# Nanobody designs against a Dinghuibacter response regulator receiver domain-containing protein

Target sequence: MKKVLVIDDEVDFCLLMKQFLQRKGYAVEIAHTLAEGLDKLQEYHPDLVFLDNNLPDGTGWEMAFSLMRLHPKLKINLISAFKNLMTPVDSQQVRVLEKPVSFSALEAYLY

Starting nanobody, numbered sequentially like the target: DVQLQASGGGSVQAGGSLRLSCVASQNVFEGALLGWYRQVPGSQRERVALIIEEYIYYAGSVEGRFTISRDNAKNSIYLQMNNLKPEDSAVYYCRALKYNEYWGQGTQVTVSS

Predicted starting complex, target first:
């Protein structure tokens, strides 16, 4: 079973995202800060991370660059309100979703 | 400049039903995270029901009794509340979250035993 970690401080979005992903057959863990997300990444070993860019303890895309170096097989879907701020990240490991997130479009971003 | 207006509250006896409505002044509901929340004075606002597209979440205390729905053509969301209990008494707020967060002003629900 593929494992997904969702890192987003909007609790209600995380609850709905978990239901969506579980319906698609994924195991799902949630974190609400970058620090919690890093801890869970090491414990859970996800195949895919959905990472919000605006978090209480920092920016997600800065974490994404660190994760690319430390976890070269990890796939990262970065969620951002501002597409232009995130357009330079175009690797096979990192993809960018623009807010507001369409759940029907999320299927294209699943591993 | 976007306003959400919640209505449909009132007083009912336990076991009764109410239907809450929330209407947006502009088309901000499509693609948004939408929800109903409730608050008793002195307590934190709690989530009751959430919807995004076809995906729905209910708090355990209301699952099976409450139904959230939306009508994008009318810029509206609804909360059908059945088999109401005194502990459901609260001010109910609707919320829409897209780029911006919008809250309704609330509608009082009072359930007497």
């Amino acid at each position: 079973m593929k494992k997904v970690l969702v890192i987003d401080d909007e609790v209600d979005f995380c609850l709905l995202m978990k239901q969506f992903l579980q319906r698609k057959g994924y195991a799902v863990e949630i974190a609400h800060t970058l620090a919690e997300g890093l801890d869970k990444l090491q414990e859970y070993h996800p195949d895919l991370v959905f990472l919000d860019n605006n978090l209480p303890d920092g920016t997600g895309w800065e974490m994404a660059f660190s994760l690319m170096r430390l976890h070269p097989k990890l796939k990262i879907n970065l969620i951002s309100a501002f597409k232009n701020l995130m357009t330079p990240v175009d690797s096979q490991q990192v993809r960018v979703l623009e807010k507001p997130v369409s759940f029907s479009a999320l299927e294209a971003y699943l591993y | 400049d976007v306003q959400l207006q919640a209505s449909g509250g009132g007083s009912v006896q336990a076991g009764g039903s109410l239907r809450l409505s929330c209407v947006a002044s502009q088309n901000v509901f499509e693609g948004a995270l939408l929800g109903w929340y409730r608050q008793v004075p002195g307590s934190q606002r709690e989530r009751v029901a959430l919807i995004i597209e076809e995906y729905i979440y209910y708090a355990g205390s209301v699952e099976g009794r409450f139904t959230i729905s939306r009508d994008n053509a009318k810029n509206s969301i609804y909360l059908q509340m059945n088999n109401l209990k005194p502990e459901d008494s609260a001010v109910y707020y609707c919320r829409a979250l897209k780029y911006n967060e919008y809250w309704g002003q609330g509608t009082q629900v009072t359930v007497s035993s």

All structures and effects on binding were computed predictions, not measurements.

## Design 1: Ile52 to Thr

Binder Ile52, in CDR2, packed against target Leu16 and Phe103. On this prediction, Thr would make binding far weaker. No reliable binding pose emerged, possibly because a short, polar side chain could neither cover this hydrophobic patch nor reach a hydrogen-bond partner. The starting design was kept.

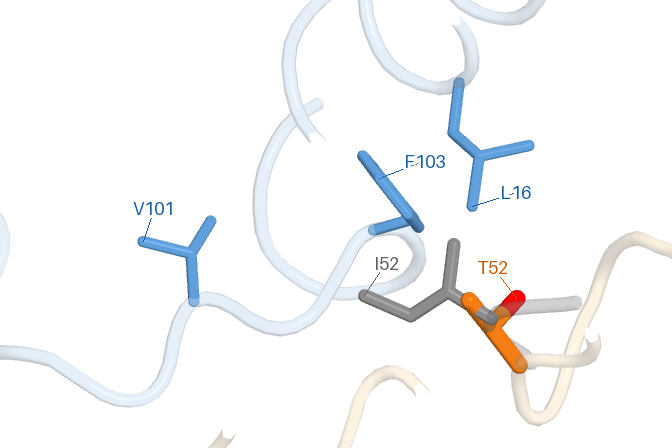
Ile52 to Thr near target Leu16, Val101 and Phe103, with the old side chain gray, the new one orange and target residues blue. Each close-up shows one of several predicted models, with close polar atoms joined by dashes; the discussion ignores those that don't recur across predictions.

## Design 2: Tyr55 to Val and Leu97 to Lys

Binder Tyr55 (CDR2) lay against target Phe20, Arg23 and Phe103, and Leu97 (CDR3) against target Glu10. Per the model, the pair probably raised affinity. Val55 contacted target Leu16, Gln19, Phe20 and Phe103, while Lys97 formed a salt bridge with Glu10. Compact packing or charge pairing could have helped, but neither was isolated. Both replacements were carried forward.

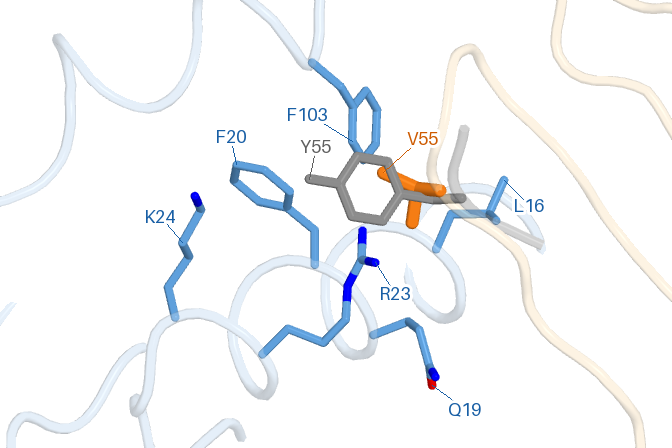
Tyr55 to Val, with target Leu16, Gln19, Phe20, Arg23 and Phe103.

## Design 3: Val55 to Trp and Tyr57 to Leu

Binder Val55 touched target Leu16, Gln19, Phe20 and Phe103, and Tyr57 (CDR2) touched target Leu15. Versus the best design so far, this variant was predicted to be a much weaker binder. Leu57 retained Leu15, but Trp55 met only the two phenylalanines, and binder Tyr99 lost target Pro100. The indole may have been too bulky to settle beside Leu16. Neither replacement was kept.

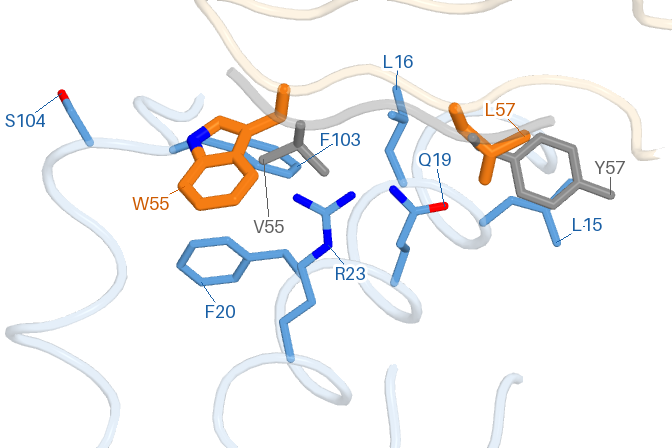
Val55 to Trp and Tyr57 to Leu, with target Leu15, Leu16, Gln19, Phe20 and Phe103.

## Design 4: Ile52 to Trp and Glu53 to His

Binder Ile52 contacted target Leu16 and Phe103. Its neighbor Glu53 rested on target Ser102 and Phe103 and hydrogen-bonded to the backbone of Phe103 and Ser104. With both replacements, the binder was expected to bind far less tightly. Trp52 additionally reached target Val101 and Leu106, but His53 lost Ser102 and Ser104, and binder Val55 lost Phe103. Crowding or weaker backbone anchoring could have been responsible. Both were discarded.

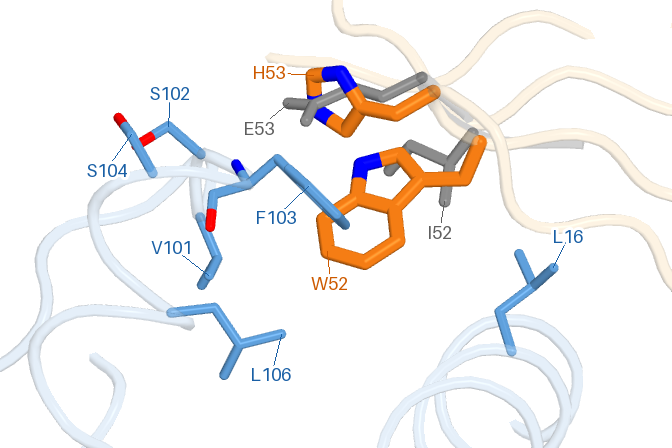
Ile52 to Trp and Glu53 to His, with target Leu16, Val101, Ser102, Phe103, Ser104 and Leu106.

## Design 5: Ile52 to Lys

Binder Ile52 again started against target Leu16 and Phe103. With Lys in its place, predicted binding was enhanced. Lys52 gave up Leu16 but packed on Phe103 and hydrogen-bonded to the target Val101 backbone. Its long, slender chain plausibly supplied a nonpolar surface while delivering an amine to a carbonyl, a combination unavailable to Thr. This became the best design so far.

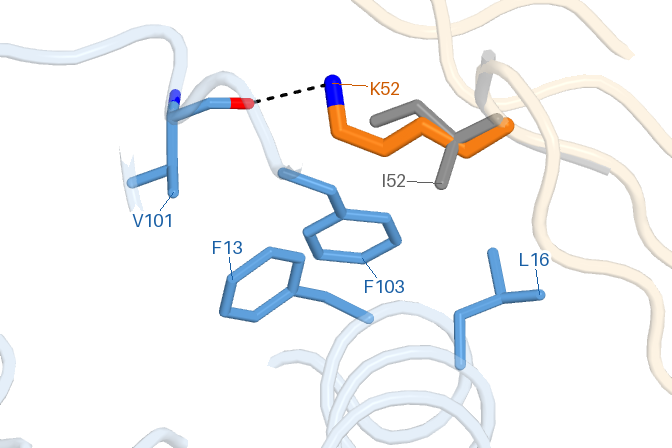
Ile52 to Lys, with target Phe13, Leu16, Val101 and Phe103.

## Design 6: Leu50 to Ile

Binder Leu50 (CDR2) touched target Asp12, Leu15 and Leu16. After its replacement by Ile, modelled binding held roughly steady. Ile50 lost Leu15, while binder Arg47 gained packing against Asp12. The similarly sized hydrophobic side chains appeared interchangeable, and Leu50 stayed.

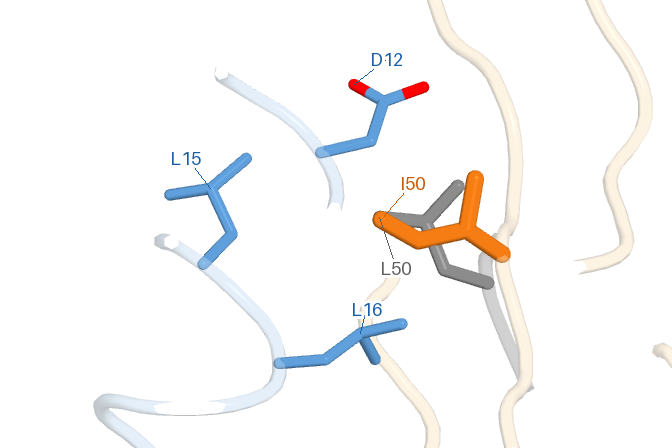
Leu50 to Ile, with target Asp12, Leu15 and Leu16.

## Design 7: Glu53 to Ser and Tyr57 to Trp

Binder Glu53 bonded to the target backbone at Phe103 and Ser104, and Tyr57 lay on target Leu15. On this prediction, the two replacements would weaken binding. Trp57 added target Gln19, but Ser53 merely grazed Phe103. Serine was probably too short to preserve the hydrogen bonds, although Trp57 may also have contributed. Neither was retained.

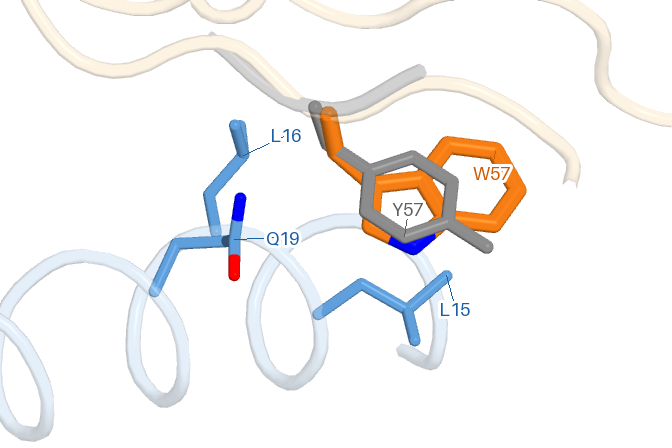
Tyr57 to Trp, with target Leu15, Leu16 and Gln19.

## Design 8: Val55 to Ile and Tyr57 to Leu

Binder Val55 contacted target Leu16, Phe20 and Phe103, and Tyr57 contacted target Leu15. Per the model, the pair probably left affinity about the same. Ile55 added target Gln19 and Arg23, and Leu57 added Leu16 and Gln19. However, binder Leu50 lost Leu15, and binder Glu101 approached the like-charged target Glu10, perhaps offsetting any gain. The tolerance of Leu57 here implicated Trp55 in design 3. Neither replacement was adopted.

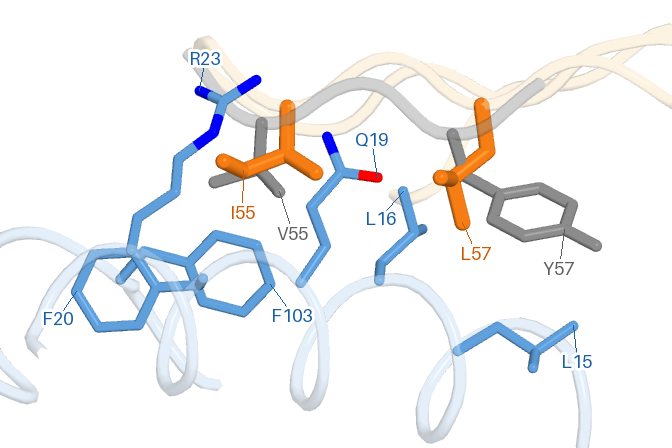
Val55 to Ile and Tyr57 to Leu, with target Leu15, Leu16, Gln19, Phe20, Arg23 and Phe103.

## Design 9: Glu53 to His and Val55 to Met

Binder Glu53 held the target backbone at Phe103 and Ser104, while Val55 touched target Leu16, Phe20 and Phe103. Against the best design so far, this variant was computed to be a far weaker binder. His53 made no backbone hydrogen bonds, Met55 exchanged Phe103 for target Leu106, and binder Lys52 lost both Val101 and Phe103. CDR2 seemed to have shifted off its anchors, through either replacement or both. They were dropped.

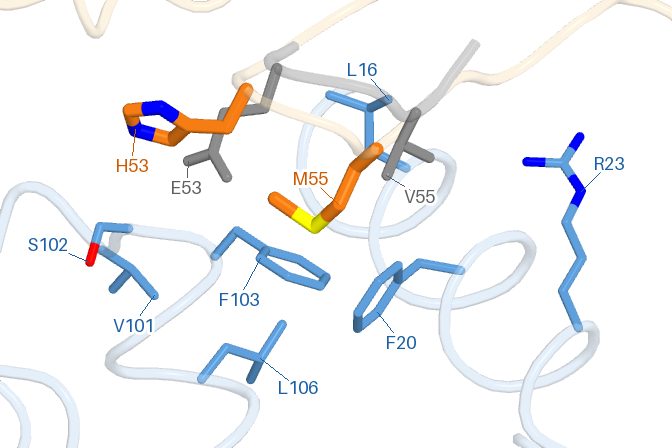
Glu53 to His and Val55 to Met, with target Leu16, Phe20, Val101, Ser102, Phe103 and Leu106.

## Design 10: Arg95 to Phe

Binder Arg95 (CDR3) formed a salt bridge with target Asp12. With Phe, the binder was expected to bind about as tightly. Phe95 scarcely reached Asp12, while binder Glu53 gained a hydrogen bond to target Ser102. The bridge may have been dispensable because framework residues Tyr37 and Arg47 of the binder also engaged Asp12. Arg95 remained.

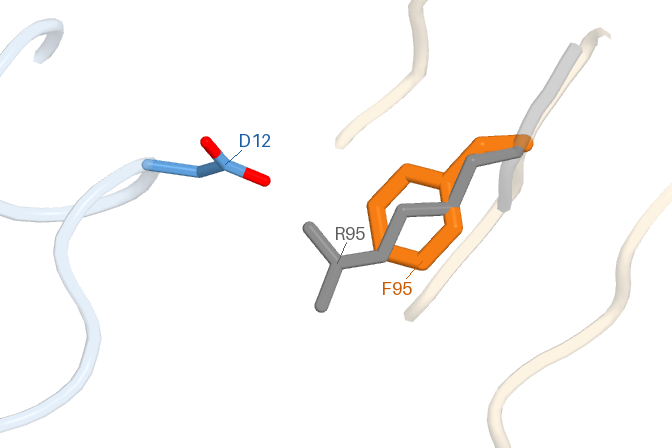
Arg95 to Phe, with target Asp12.

## Design 11: Val55 to Pro

Binder Val55 sat against target Leu16, Phe20 and Phe103. With Pro substituted, predicted binding was greatly reduced. Pro55 kept the phenylalanines but, like Trp55, lost Leu16. Its ring may also have constrained the CDR2 backbone unfavorably. Val55 was kept.

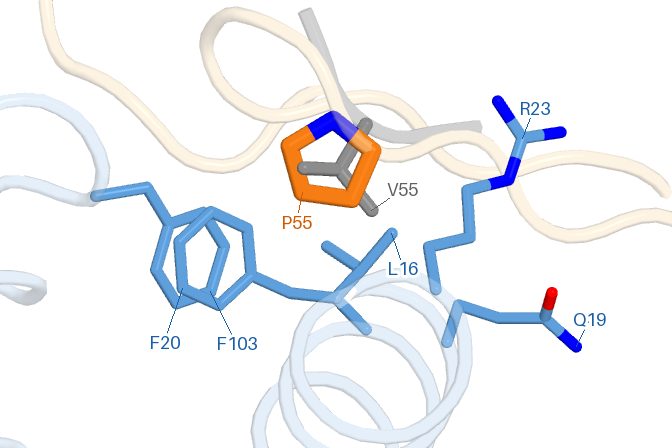
Val55 to Pro, with target Leu16, Gln19, Phe20 and Phe103.

## Design 12: Leu50 to Ile and Tyr57 to Ile

Binder Leu50 contacted target Asp12, Leu15 and Leu16, and Tyr57 only Leu15. With the pair, modelled binding improved over the best design so far. Ile50 behaved as in design 6, while Ile57 spanned target Leu15, Leu16 and Gln19. Because Ile50 alone had been neutral, Ile57 was the likelier contributor, alone or in combination. Leu57 had reached the same residues in design 8 without a gain, so contacts did not fully explain the result. Both replacements were carried forward.

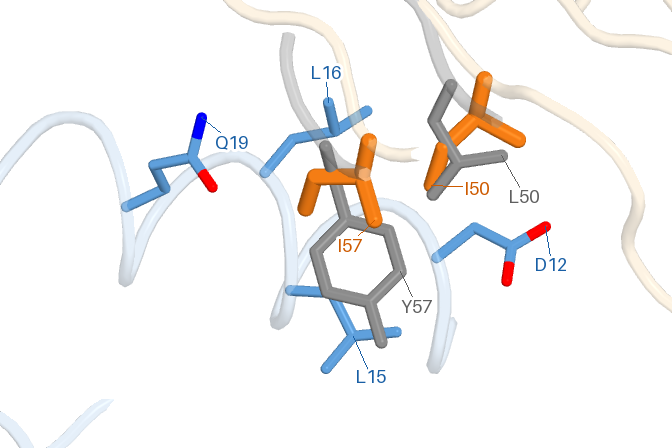
Leu50 to Ile and Tyr57 to Ile, with target Asp12, Leu15, Leu16 and Gln19.

## Design 13: Glu53 to Phe

Binder Glu53 packed on target Ser102 and Phe103 and bonded to the backbone of Phe103 and Ser104. On this prediction, Phe would make binding much weaker. Phe53 retained only packing against Phe103. This single replacement suggested that the backbone amides needed an acceptor such as a carboxylate, consistent with the His and Ser designs. Glu53 stayed.

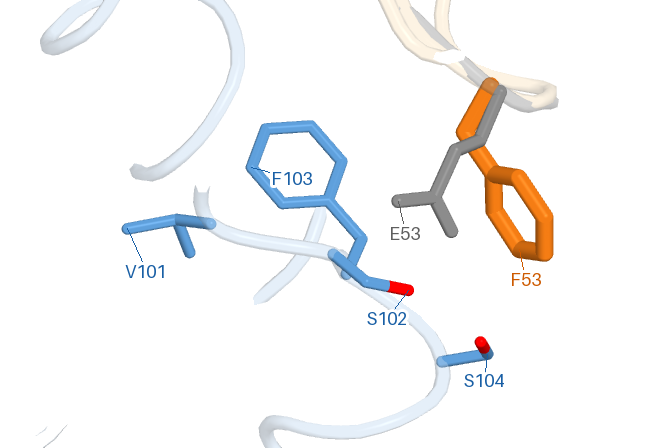
Glu53 to Phe, with target Ser102, Phe103 and Ser104.

## Design 14: Leu33 to Tyr and Glu54 to Leu

Binder Leu33 (CDR1) rested on target Asp12, Phe13 and Leu16, whereas Glu54 (CDR2) only brushed target Phe20 and Arg23. Per the model, the pair probably lowered affinity. Tyr33 kept its predecessor's contacts and hydrogen-bonded to target Glu10, while Leu54 remained peripheral. The contacts did not account for the decline, though crowding at position 33 or lost attraction to Arg23 was possible. Both were discarded.

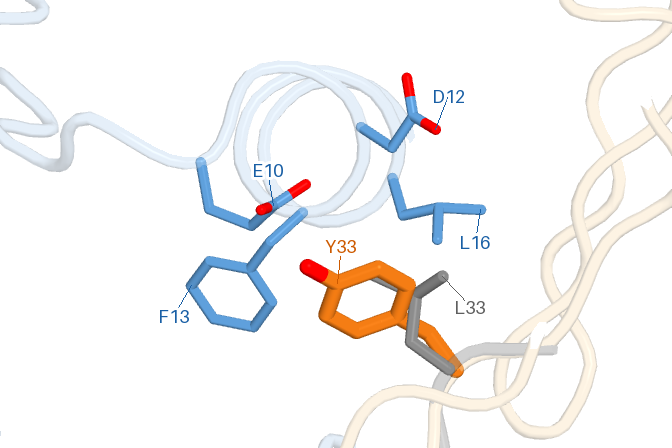
Leu33 to Tyr, with target Glu10, Asp12, Phe13 and Leu16.

## Design 15: Val55 to Leu and Lys97 to Trp

Binder Val55 touched target Leu16, Gln19, Phe20 and Phe103, and Lys97 paired with target Glu10. Versus the best design so far, this variant was predicted to be the weaker binder. Leu55 traded Leu16 for target Arg23, and Trp97 packed against target Glu10 and Phe13 without a salt bridge. Either loss could have mattered, and neither replacement was kept.

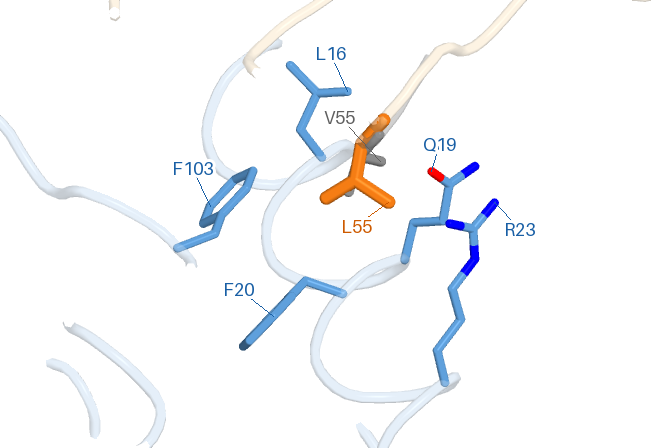
Val55 to Leu, with target Leu16, Gln19, Phe20, Arg23 and Phe103.

## Design 16: Ile51 to Thr

Binder Ile51 (CDR2) made only marginal contact with target Leu16. With Thr, the binder was expected to bind about as tightly. Thr51 was equally peripheral, which probably explained the tolerance, although binder Lys52 gained contact with target Phe13. Ile51 was retained.

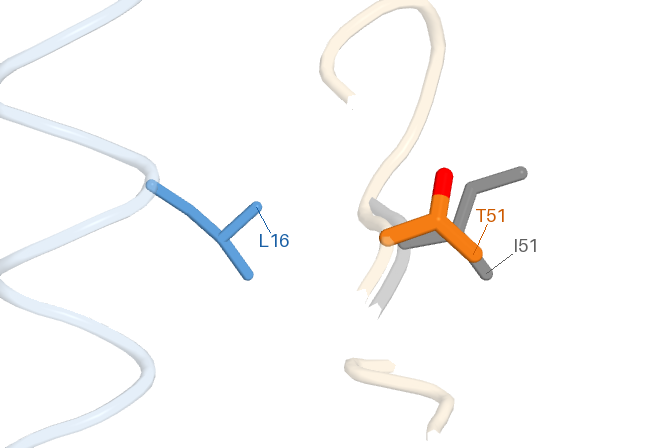
Ile51 to Thr, with target Leu16.

## What the predictions favored

Design 12 was the best overall, with a confidently modelled interface and far stronger predicted binding than the start. It carried Ile50, Lys52, Val55, Ile57 and Lys97.

Final sequence: DVQLQASGGGSVQAGGSLRLSCVASQNVFEGALLGWYRQVPGSQRERVAIIKEEVIIYAGSVEGRFTISRDNAKNSIYLQMNNLKPEDSAVYYCRAKKYNEYWGQGTQVTVSS

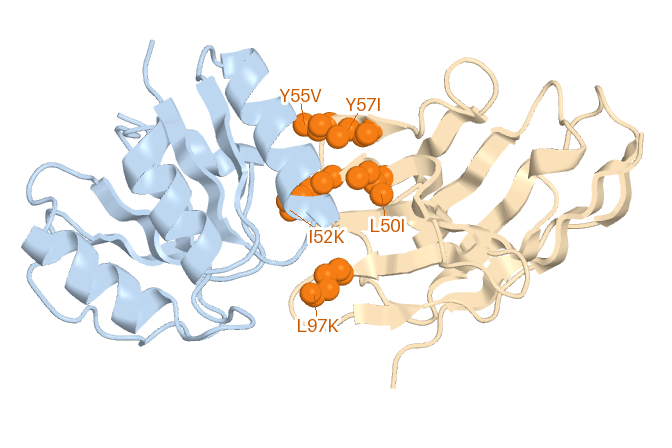
The final complex, with the target pale blue, the binder pale orange and side chains that differ from the start as orange spheres.

The predictions favored compact aliphatic side chains over target Leu15, Leu16, Phe20 and Phe103: Leu at binder position 33, Leu or Ile at 50, β-branched Val or Ile at 55, and Ile at 57. Along the target backbone from Val101 to Ser104, they favored a long hydrogen-bond donor, Lys52, beside an acceptor, Glu53. Acidic target Glu10 and Asp12 were met by binder Tyr37, Arg47, Arg95 and Lys97, although Arg95 was replaceable and the benefit of Lys97 was never isolated.

The clearest replacements to avoid were Thr52, Phe53 and Pro55. Every design that removed Glu53 or introduced Trp was also predicted to bind more weakly, though Trp always came with a second replacement. Extra contacts were not a dependable gain, particularly when the backbone hydrogen bonds or the packing of position 55 against target Leu16 were lost.